The target is a DUF302 domain-containing protein from Thermococcus.

Target sequence: MEDMMKQMVKGVKSKHGFEETLERIKKKVDELGWSVIGEYDFTEKLGIRFAIVEICNKEFAKKALEKPENRWISAMMPCKFSIIEMPDGVYVFGMNMGLFAKIVPGELGELLSEVAKVDEELINSVL

Starting binder sequence: SKTLREQARELLEPPAKTKDGKAAVRAFFALMELVSDWAKENGVEVSVEDVVDFFREIVKELQ

Predicted structure:
Amino acid sequence: MEDMMKQMVKGVKSKHGFEETLERIKKKVDELGWSVIGEYDFTEKLGIRFAIVEICNKEFAKKALEKPENRWISAMMPCKFSIIEMPDGVYVFGMNMGLFAKIVPGELGELLSEVAKVDEELINSVL
Amino acid sequence: SKTLREQARELLEPPAKTKDGKAAVRAFFALMELVSDWAKENGVEVSVEDVVDFFREIVKELQ
Repeated sequence: MEDMMKQMVKGVKSKHGFEETLERIKKKVDELGWSVIGEYDFTEKLGIRFAIVEICNKEFAKKALEKPENRWISAMMPCKFSIIEMPDGVYVFGMNMGLFAKIVPGELGELLSEVAKVDEELINSVL
Repeated sequence: SKTLREQARELLEPPAKTKDGKAAVRAFFALMELVSDWAKENGVEVSVEDVVDFFREIVKELQ
């Protein structure tokens, strides 16, 4: 169970340091036509280089929330990515939205598949 | 006693009919727990992709 739960998260090791990784992620969000709507840096509070970036696309958000029966998905919005220092370098972590896309039926599942493609391009931009 | 597949079908039958996304996610996590317990008892390693594939196969059969 625990090992499977870890697979619900995608992570990559960045080629870059913490600050450059963060800047590359924010730049890639803009390039993909999405917006950074939140950014939080916990380094001083926790003593670990750690930031969170929240991203949104209004068209995707409107479609996801259009039908009331789909609005439970709001618990997973906005998409967020953590940039965090591990013992061996800087990592970017995000939810494995591709798994949810495969199990959620109908139009919402199709939309999550498109979100998963954006998420993957974003997380891979720091390789 | 019931096989893993029989238990999975019982678990997934209600949500397979509704196409309710929230129910599908809830059922998927329940299936993960079921398969995880089975894997531990049988000394087998199982990935989340294996569970996703199993979920999709069973749901397709029930529809």

None of these binders was made or tested, so every structure and effect on binding is a computed prediction.

## Design 1: positions 32 and 55

For the p.Met32Arg and p.Phe55Tyr variant, the predicted strength of binding shrank sharply, and the starting binder remained the incumbent. In binder helix 2, Met32 had rested against target Met1 and Met4, whereas arginine kept only Met4. In helix 3, Tyr55 still met target Ile103. Binder Ser36 lost its hydrogen bond to the target's Met1 backbone. Both replacements brought polarity to greasy surfaces, a plausible cost, though their shares could not be separated.

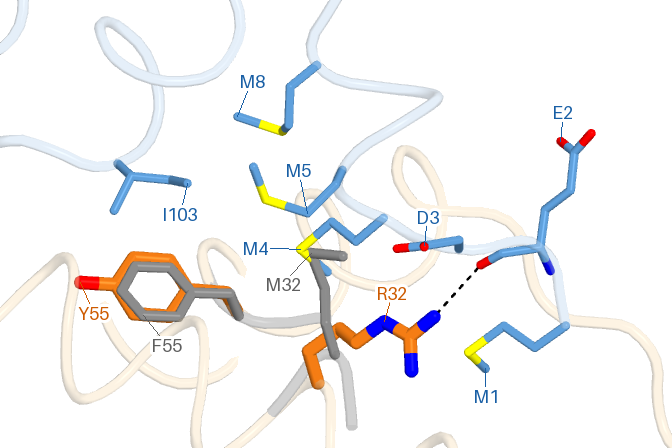
p.Met32Arg and p.Phe55Tyr near target Met1, Met4 and Ile103, with old side chains gray, new ones orange and target residues blue. These views use one predicted model apiece and draw its polar contacts as dashes; the description keeps to bonds found in a majority of the models.

## Design 2: positions 33, 46 and 52

Together, p.Glu33Asp, p.Val46Ala and p.Val52Ile were predicted to weaken binding and were dropped. Shortening binder residue 33 removed its steady contact with target Met1, and alanine at loop position 46 only grazed target Met4. Binder Ile52 added target Leu99 to its existing Lys102 contact, but that apparently could not offset the trimming elsewhere.

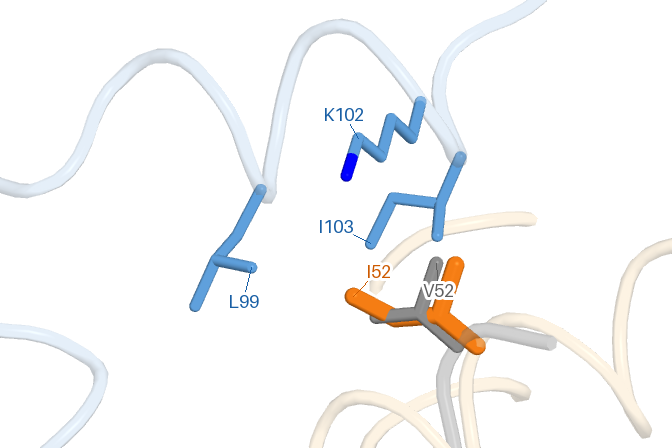
p.Val52Ile beside target Leu99, Lys102 and Ile103.

## Design 3: positions 22 and 25

The pair p.Lys22Ala and p.Val25Ile was flagged for a predicted affinity loss and set aside. Both sit in binder helix 2. Ala22 still touched target Trp72, and Ile25 added target Val104 to valine's partners, Trp72, Phe100 and Ile103. The contacts did not explain the loss, although alanine offers an aromatic ring much less surface than lysine's long chain does.

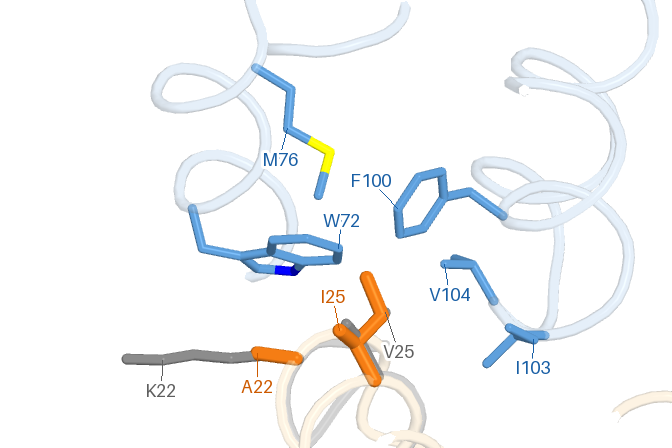
p.Val25Ile and p.Lys22Ala near target Trp72, Phe100, Ile103 and Val104.

## Design 4: positions 20, 24 and 36

With p.Asp20Tyr, p.Ala24Pro and p.Ser36Gly, predicted binding fell steeply, and the incumbent stayed. The variant could not be placed reliably on the target. Previously, binder Asp20 had no steady partner, Ala24 skimmed target Ile103 and Pro105, and Ser36 hydrogen-bonded to the target's Met1 backbone. Glycine lacks serine's hydroxyl, and both glycine and proline can destabilize a helix, so helix 2 may have suffered.

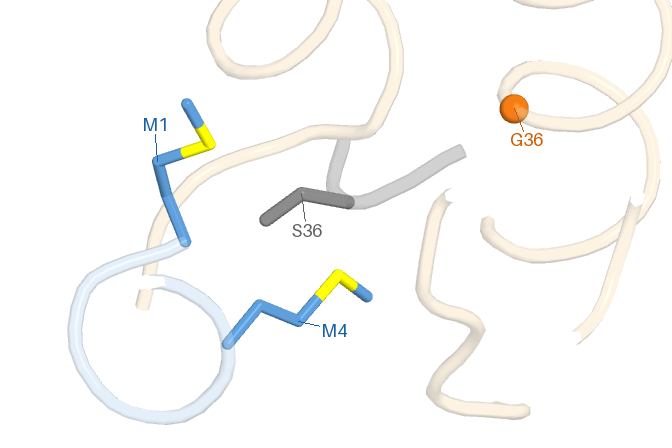
p.Ser36Gly near target Met1 and Met4, with the variant overlaid on the incumbent's pose.

## Design 5: positions 47 and 52

Combining p.Ser47Leu and p.Val52Leu weakened modelled binding, so neither was kept. In the binder loop, Leu47 leaned on target Gln7, which serine had only brushed, while Leu52 preserved valine's contact with target Lys102. Binder Phe28 and Phe29 also reached target Leu99 and Met8, respectively. Extra contact thus brought no improvement, and the interactions gave no clear reason why.

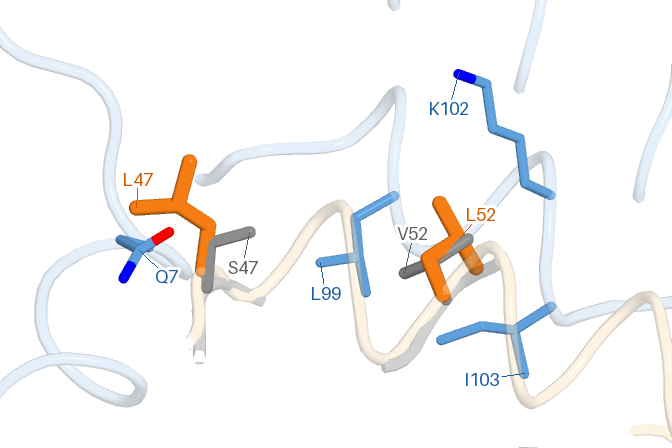
p.Val52Leu and p.Ser47Leu near target Gln7, Leu99, Lys102 and Ile103.

## Design 6: positions 33 and 49

The replacements p.Glu33Pro and p.Glu49Tyr were flagged for a predicted affinity gain, and this design became the incumbent. Binder Pro33 kept the contact with target Met1. In helix 3, Glu49 had hardly reached target Gln7 and Leu99, whereas tyrosine hydrogen-bonded to target Asn96. Binder Phe29 also shifted from target Met5 to Met8, and binder Val52 gained target Ile103. The new bond was an attractive explanation, but two acidic residues had been removed at once.

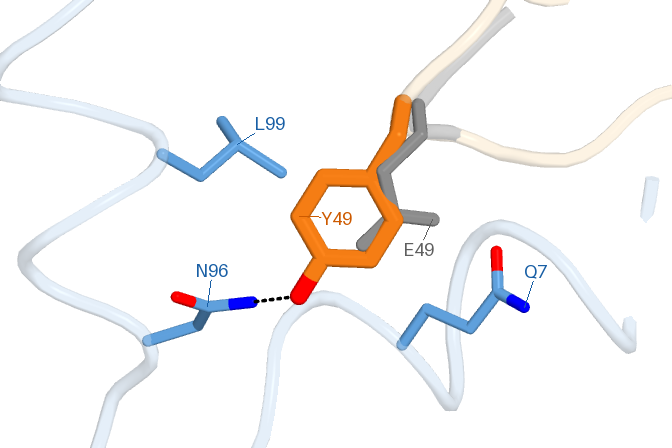
p.Glu49Tyr beside target Gln7, Asn96 and Leu99.

## Design 7: positions 19 and 48

For the p.Lys19Gly and p.Val48Ile variant, the predicted strength of binding persisted about unchanged, and the incumbent was retained. Binder loop residue 19 stayed at the fringe of target Pro105. Like valine, Ile48 nestled against target Met4, Gln7 and Leu99, with its backbone hydrogen-bonded to Gln7. A backbone bond can survive a side-chain swap, and this site seemed to have room for the extra carbon.

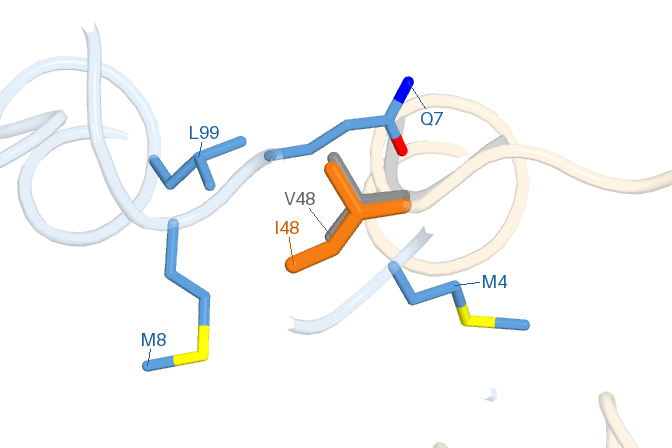
p.Val48Ile among target Met4, Gln7, Met8 and Leu99.

## Design 8: positions 25, 51 and 55

Jointly, p.Val25Glu, p.Val51Thr and p.Phe55Leu greatly weakened predicted binding and were discarded. No dependable binding arrangement emerged. In the incumbent, binder Val25 lay against target Trp72, Phe100 and Ile103, Val51 against target Met4, and Phe55 against target Ile103. Burying a carboxylate among hydrophobic groups is costly, which made Glu25 a suspect, but the polar Thr51 and smaller Leu55 could also have contributed.

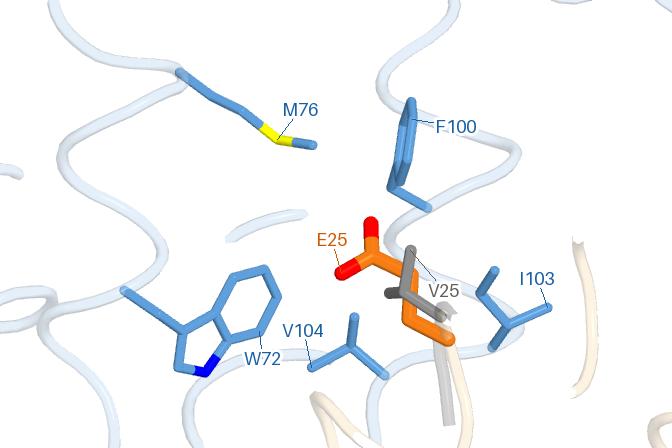
p.Val25Glu near target Trp72, Phe100 and Ile103, with the variant overlaid on the incumbent's pose.

## Design 9: positions 21 and 49

For p.Gly21Phe with p.Tyr49Ser, the prediction flagged a large affinity loss, leaving the incumbent in place. The variant's position on the target was uncertain. Binder Gly21 in helix 2 had sat just within reach of target Trp72, Val104 and Pro105, where a phenyl ring may not fit. Serine at 49 was also probably too short to reproduce tyrosine's bond to target Asn96.

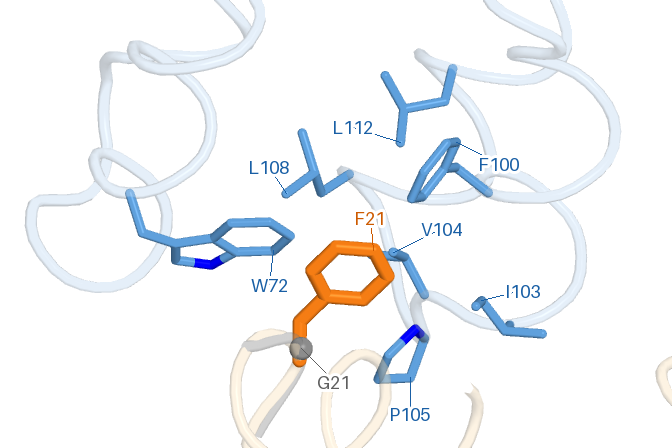
p.Gly21Phe near target Trp72, Val104 and Pro105, with the variant overlaid on the incumbent's pose.

## Design 10: positions 19 and 49

In the p.Lys19Ser and p.Tyr49Lys variant, the computed strength of binding shrank, and neither replacement was carried forward. Binder residue 19 remained marginal to target Pro105. Lys49 lost the hydrogen bond to target Asn96 and merely brushed target Gln7. Since position 19 had tolerated glycine in design 7, losing tyrosine, with its hydroxyl held out on a rigid ring, was the likelier cause.

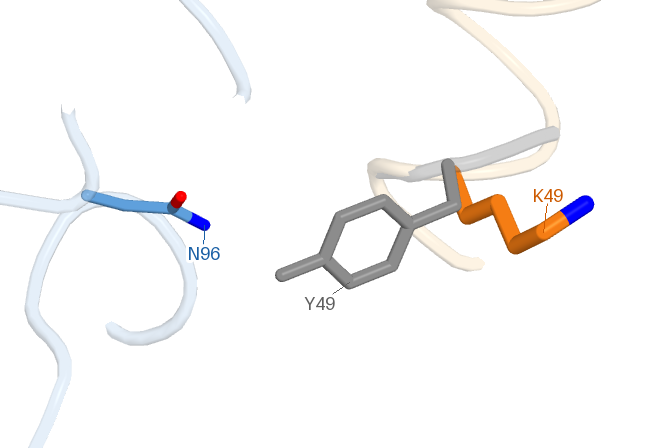
p.Tyr49Lys beside target Asn96.

## Design 11: positions 19 and 25

The combination of p.Lys19Arg and p.Val25Pro was expected to weaken binding severely and was rejected. The model offered no trustworthy placement. Arginine was a conservative change near target Pro105. Proline, however, lacks a backbone amide hydrogen and may have distorted binder helix 2 just where Val25 had met target Trp72, Phe100 and Ile103.

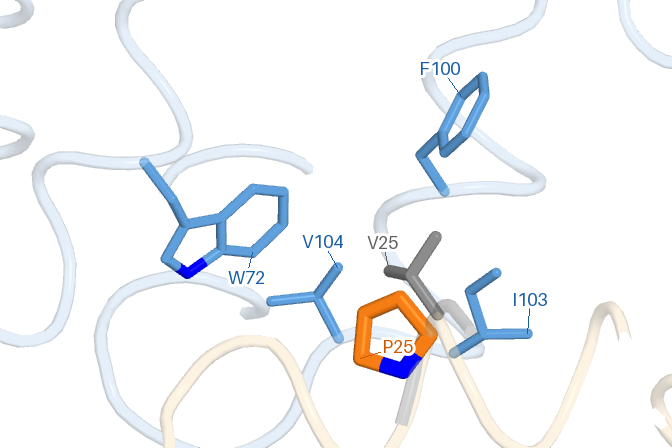
p.Val25Pro near target Trp72, Phe100, Ile103 and Val104.

## Design 12: positions 21 and 24

Together, p.Gly21Gln and p.Ala24Arg were flagged for a large predicted affinity loss, and the incumbent stood. Both binder positions had made only glancing contact. Gln21 now hydrogen-bonded to target Asn70, Trp72 and the Pro105 backbone, and Arg24 lay against Pro105. Yet binder Val25 lost target Phe100. The longer side chains may have propped helix 2 away from the hydrophobic surface, at a cost the new bonds could not repay.

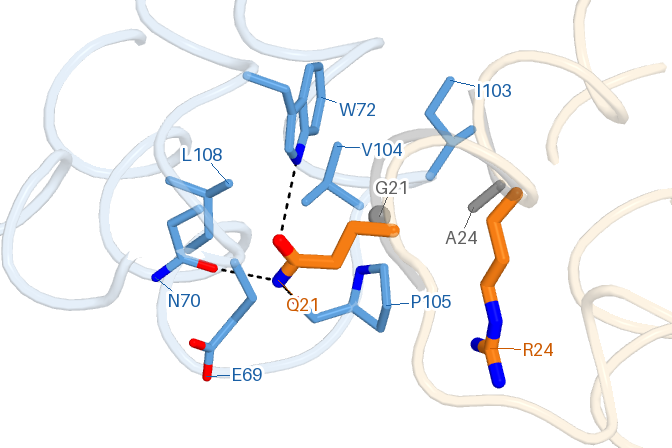
p.Gly21Gln and p.Ala24Arg near target Asn70, Trp72 and Pro105.

## Design 13: positions 14, 47 and 48

For the variant carrying p.Pro14Tyr, p.Ser47Asp and p.Val48Ile, the predicted strength of binding grew, making it the incumbent. Binder residue 14, in helix 1, had no steady target contact before or after, and Ile48 kept valine's partners. Asp47 turned a faint contact with target Gln7 into a hydrogen bond, and binder Lys19 settled against target Pro105. A carboxylate is a good acceptor for glutamine's amide, so Asp47 plausibly helped, though it was never tried alone.

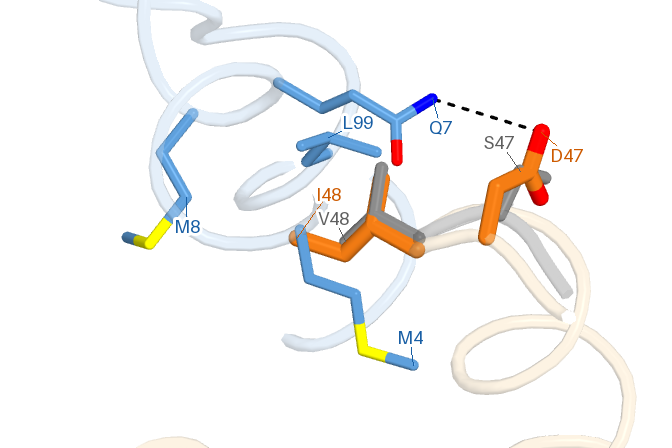
p.Val48Ile and p.Ser47Asp near target Met4, Gln7, Met8 and Leu99.

## Design 14: positions 32 and 49

Pairing p.Met32Tyr with p.Tyr49Val markedly weakened predicted binding, and both were dropped. Binder Tyr32 kept target Met4 and hydrogen-bonded to Gln7, but gave up Met1. Val49 lost tyrosine's hold on target Asn96 and Leu99. Elsewhere, binder Asp47 lost its Gln7 bond and binder Val46 left target Met4. A rigid ring at 32 may have disturbed packing that flexible methionine allowed, compounding the loss at 49.

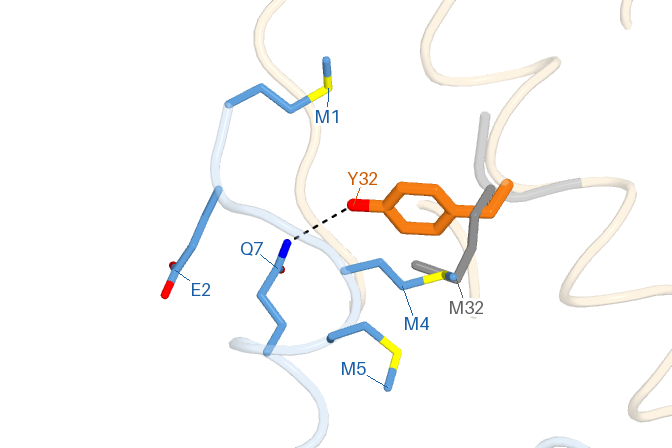
p.Met32Tyr beside target Met1, Met4 and Gln7.

## Design 15: positions 25, 46 and 56

The set p.Val25Ile, p.Val46Phe and p.Arg56Met was flagged for a steep drop in predicted affinity and was not kept. Binder Ile25 again reached target Val104. Phe46 lost valine's contact with target Met4, as did the unchanged binder Val51. In helix 3, Met56 could not reproduce arginine's hydrogen bond to the target's Lys102 backbone. With both alanine and phenylalanine losing their grip on Met4, position 46 appeared sensitive to size.

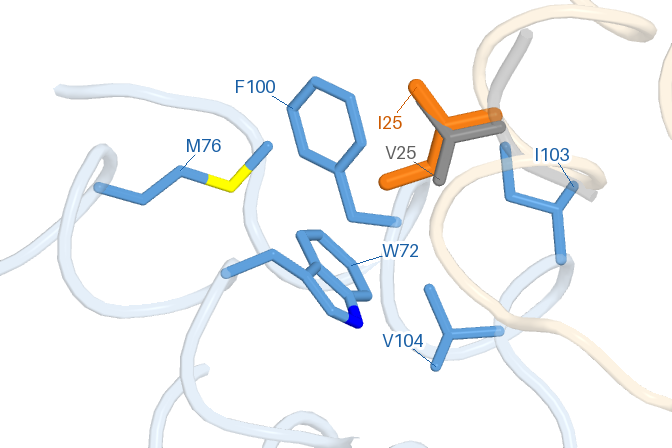
p.Val25Ile near target Trp72, Phe100, Ile103 and Val104.

## Design 16: positions 28 and 56

With p.Phe28Tyr and p.Arg56Leu, the modelled strength of binding held roughly steady, so the incumbent remained. In binder helix 2, Tyr28 kept target Ile103 and added Leu99. Leu56 gave up the bond to the target's Lys102 backbone, and binder Asp47 lost its bond to target Gln7. Either these bonds mattered only modestly, or new packing, including binder Tyr49 against target Lys102, compensated.

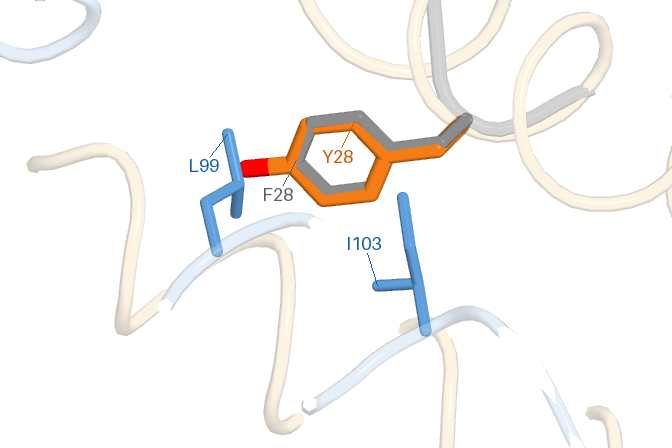
p.Phe28Tyr beside target Leu99 and Ile103.

## Design 17: positions 19 and 33

Introducing p.Lys19Ile and p.Pro33Ile weakened computed binding, and the incumbent was unchanged. Binder Ile19 only skimmed target Pro105, which lysine had lain against, while Ile33 still touched target Met1. The shorter, branched residue at 19 may have lacked reach, but glycine had been tolerated there earlier, so losing Pro33 could also have mattered.

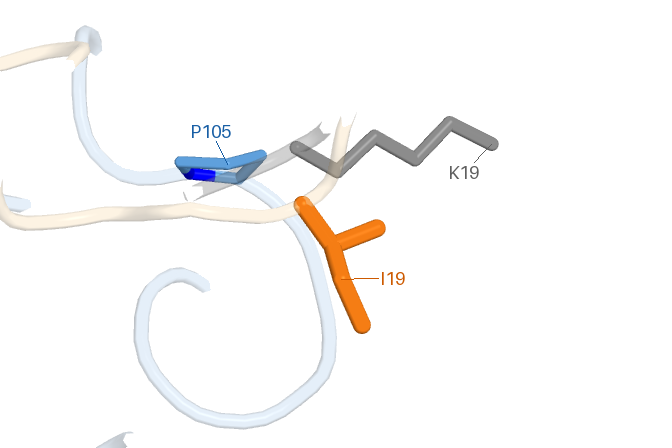
p.Lys19Ile beside target Pro105.

## Design 18: positions 26 and 29

For p.Arg26Glu with p.Phe29Met, the prediction flagged an affinity gain, and this design became the incumbent. Both lie in binder helix 2, where residue 26 had no steady target contact in either form. Met29 kept target Met8 but let go of Phe100, while binder Phe28 and Val52 both gained target Leu99. Flexible methionine may have let its neighbors settle closer, although the charge reversal at 26 could have contributed.

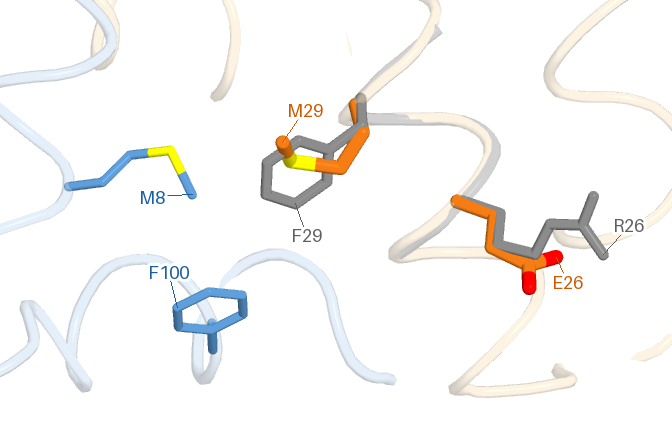
p.Phe29Met and p.Arg26Glu near target Met8 and Phe100.

## Design 19: positions 21, 22 and 24

For the p.Gly21Lys, p.Lys22Ile and p.Ala24Glu variant, the predicted strength of binding shrank sharply, and it was discarded. Binder Lys21 hydrogen-bonded to target Asn70, Ile22 kept target Trp72, and both Lys21 and Glu24 met target Pro105. Binder Val25, however, lost target Trp72, Phe100 and Ile103. As in design 12, enlarging positions 21 and 24 seemed to trade central hydrophobic packing for peripheral contacts.

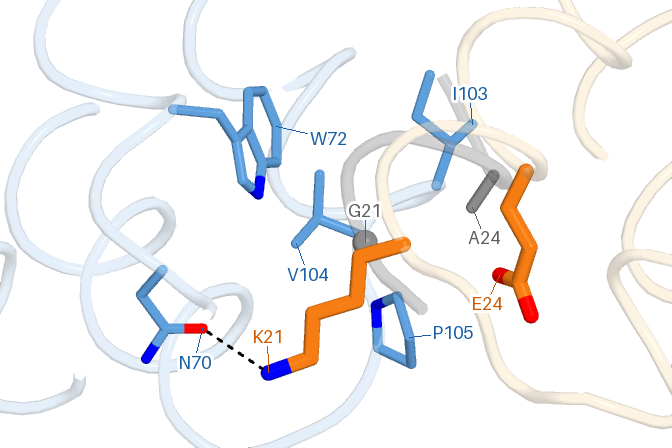
p.Gly21Lys and p.Ala24Glu near target Asn70, Trp72 and Pro105.

## What the target wants

Design 18 was the best overall, with a confidently modelled interface and far better predicted binding than the start. It carried p.Pro14Tyr, p.Arg26Glu, p.Phe29Met, p.Glu33Pro, p.Ser47Asp, p.Val48Ile and p.Glu49Tyr.

Final binder sequence: SKTLREQARELLEYPAKTKDGKAAVEAFMALMPLVSDWAKENGVEVDIYDVVDFFREIVKELQ

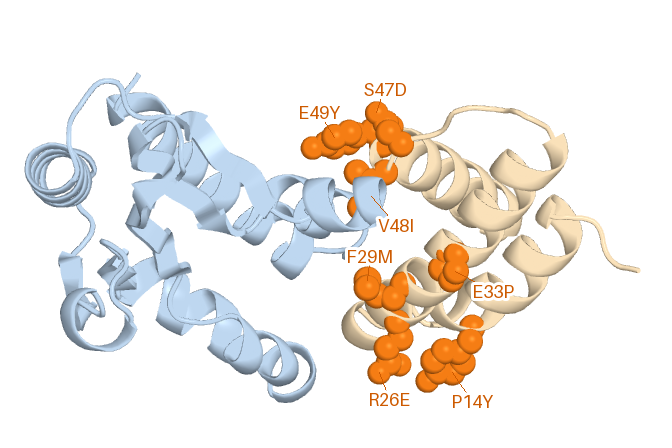
The final complex, with the target pale blue, the binder pale orange and side chains differing from the start as orange spheres.

The predictions favored a closely fitted, largely hydrophobic face on binder helices 2 and 3. Against target Trp72, Leu99, Phe100 and Ile103, they favored compact Val25, aromatic residues at 28 and 55, and Lys22 alongside the tryptophan, with small residues at 21 and 24. Against the target's Met1, Met4 and Met8, they favored flexible methionines at binder positions 29 and 32, proline at 33, valines at 46 and 51, and valine or isoleucine at 48. Binder Val52 covered target Leu99 and Lys102.

The favored polar contacts ran from binder Tyr49 to target Asn96, from binder Asp47 and the residue 48 backbone to target Gln7, and from binder Ser36 to the target's Met1 backbone. Binder Arg56 seemed more negotiable.

Because replacements always came in groups, these preferences remained inferences. The predictions argued against bulk at binder positions 21 and 24, charge or proline at 25, arginine or tyrosine at 32, resizing 46, giving up Tyr49, and adding hydrogen bonds at the expense of hydrophobic packing.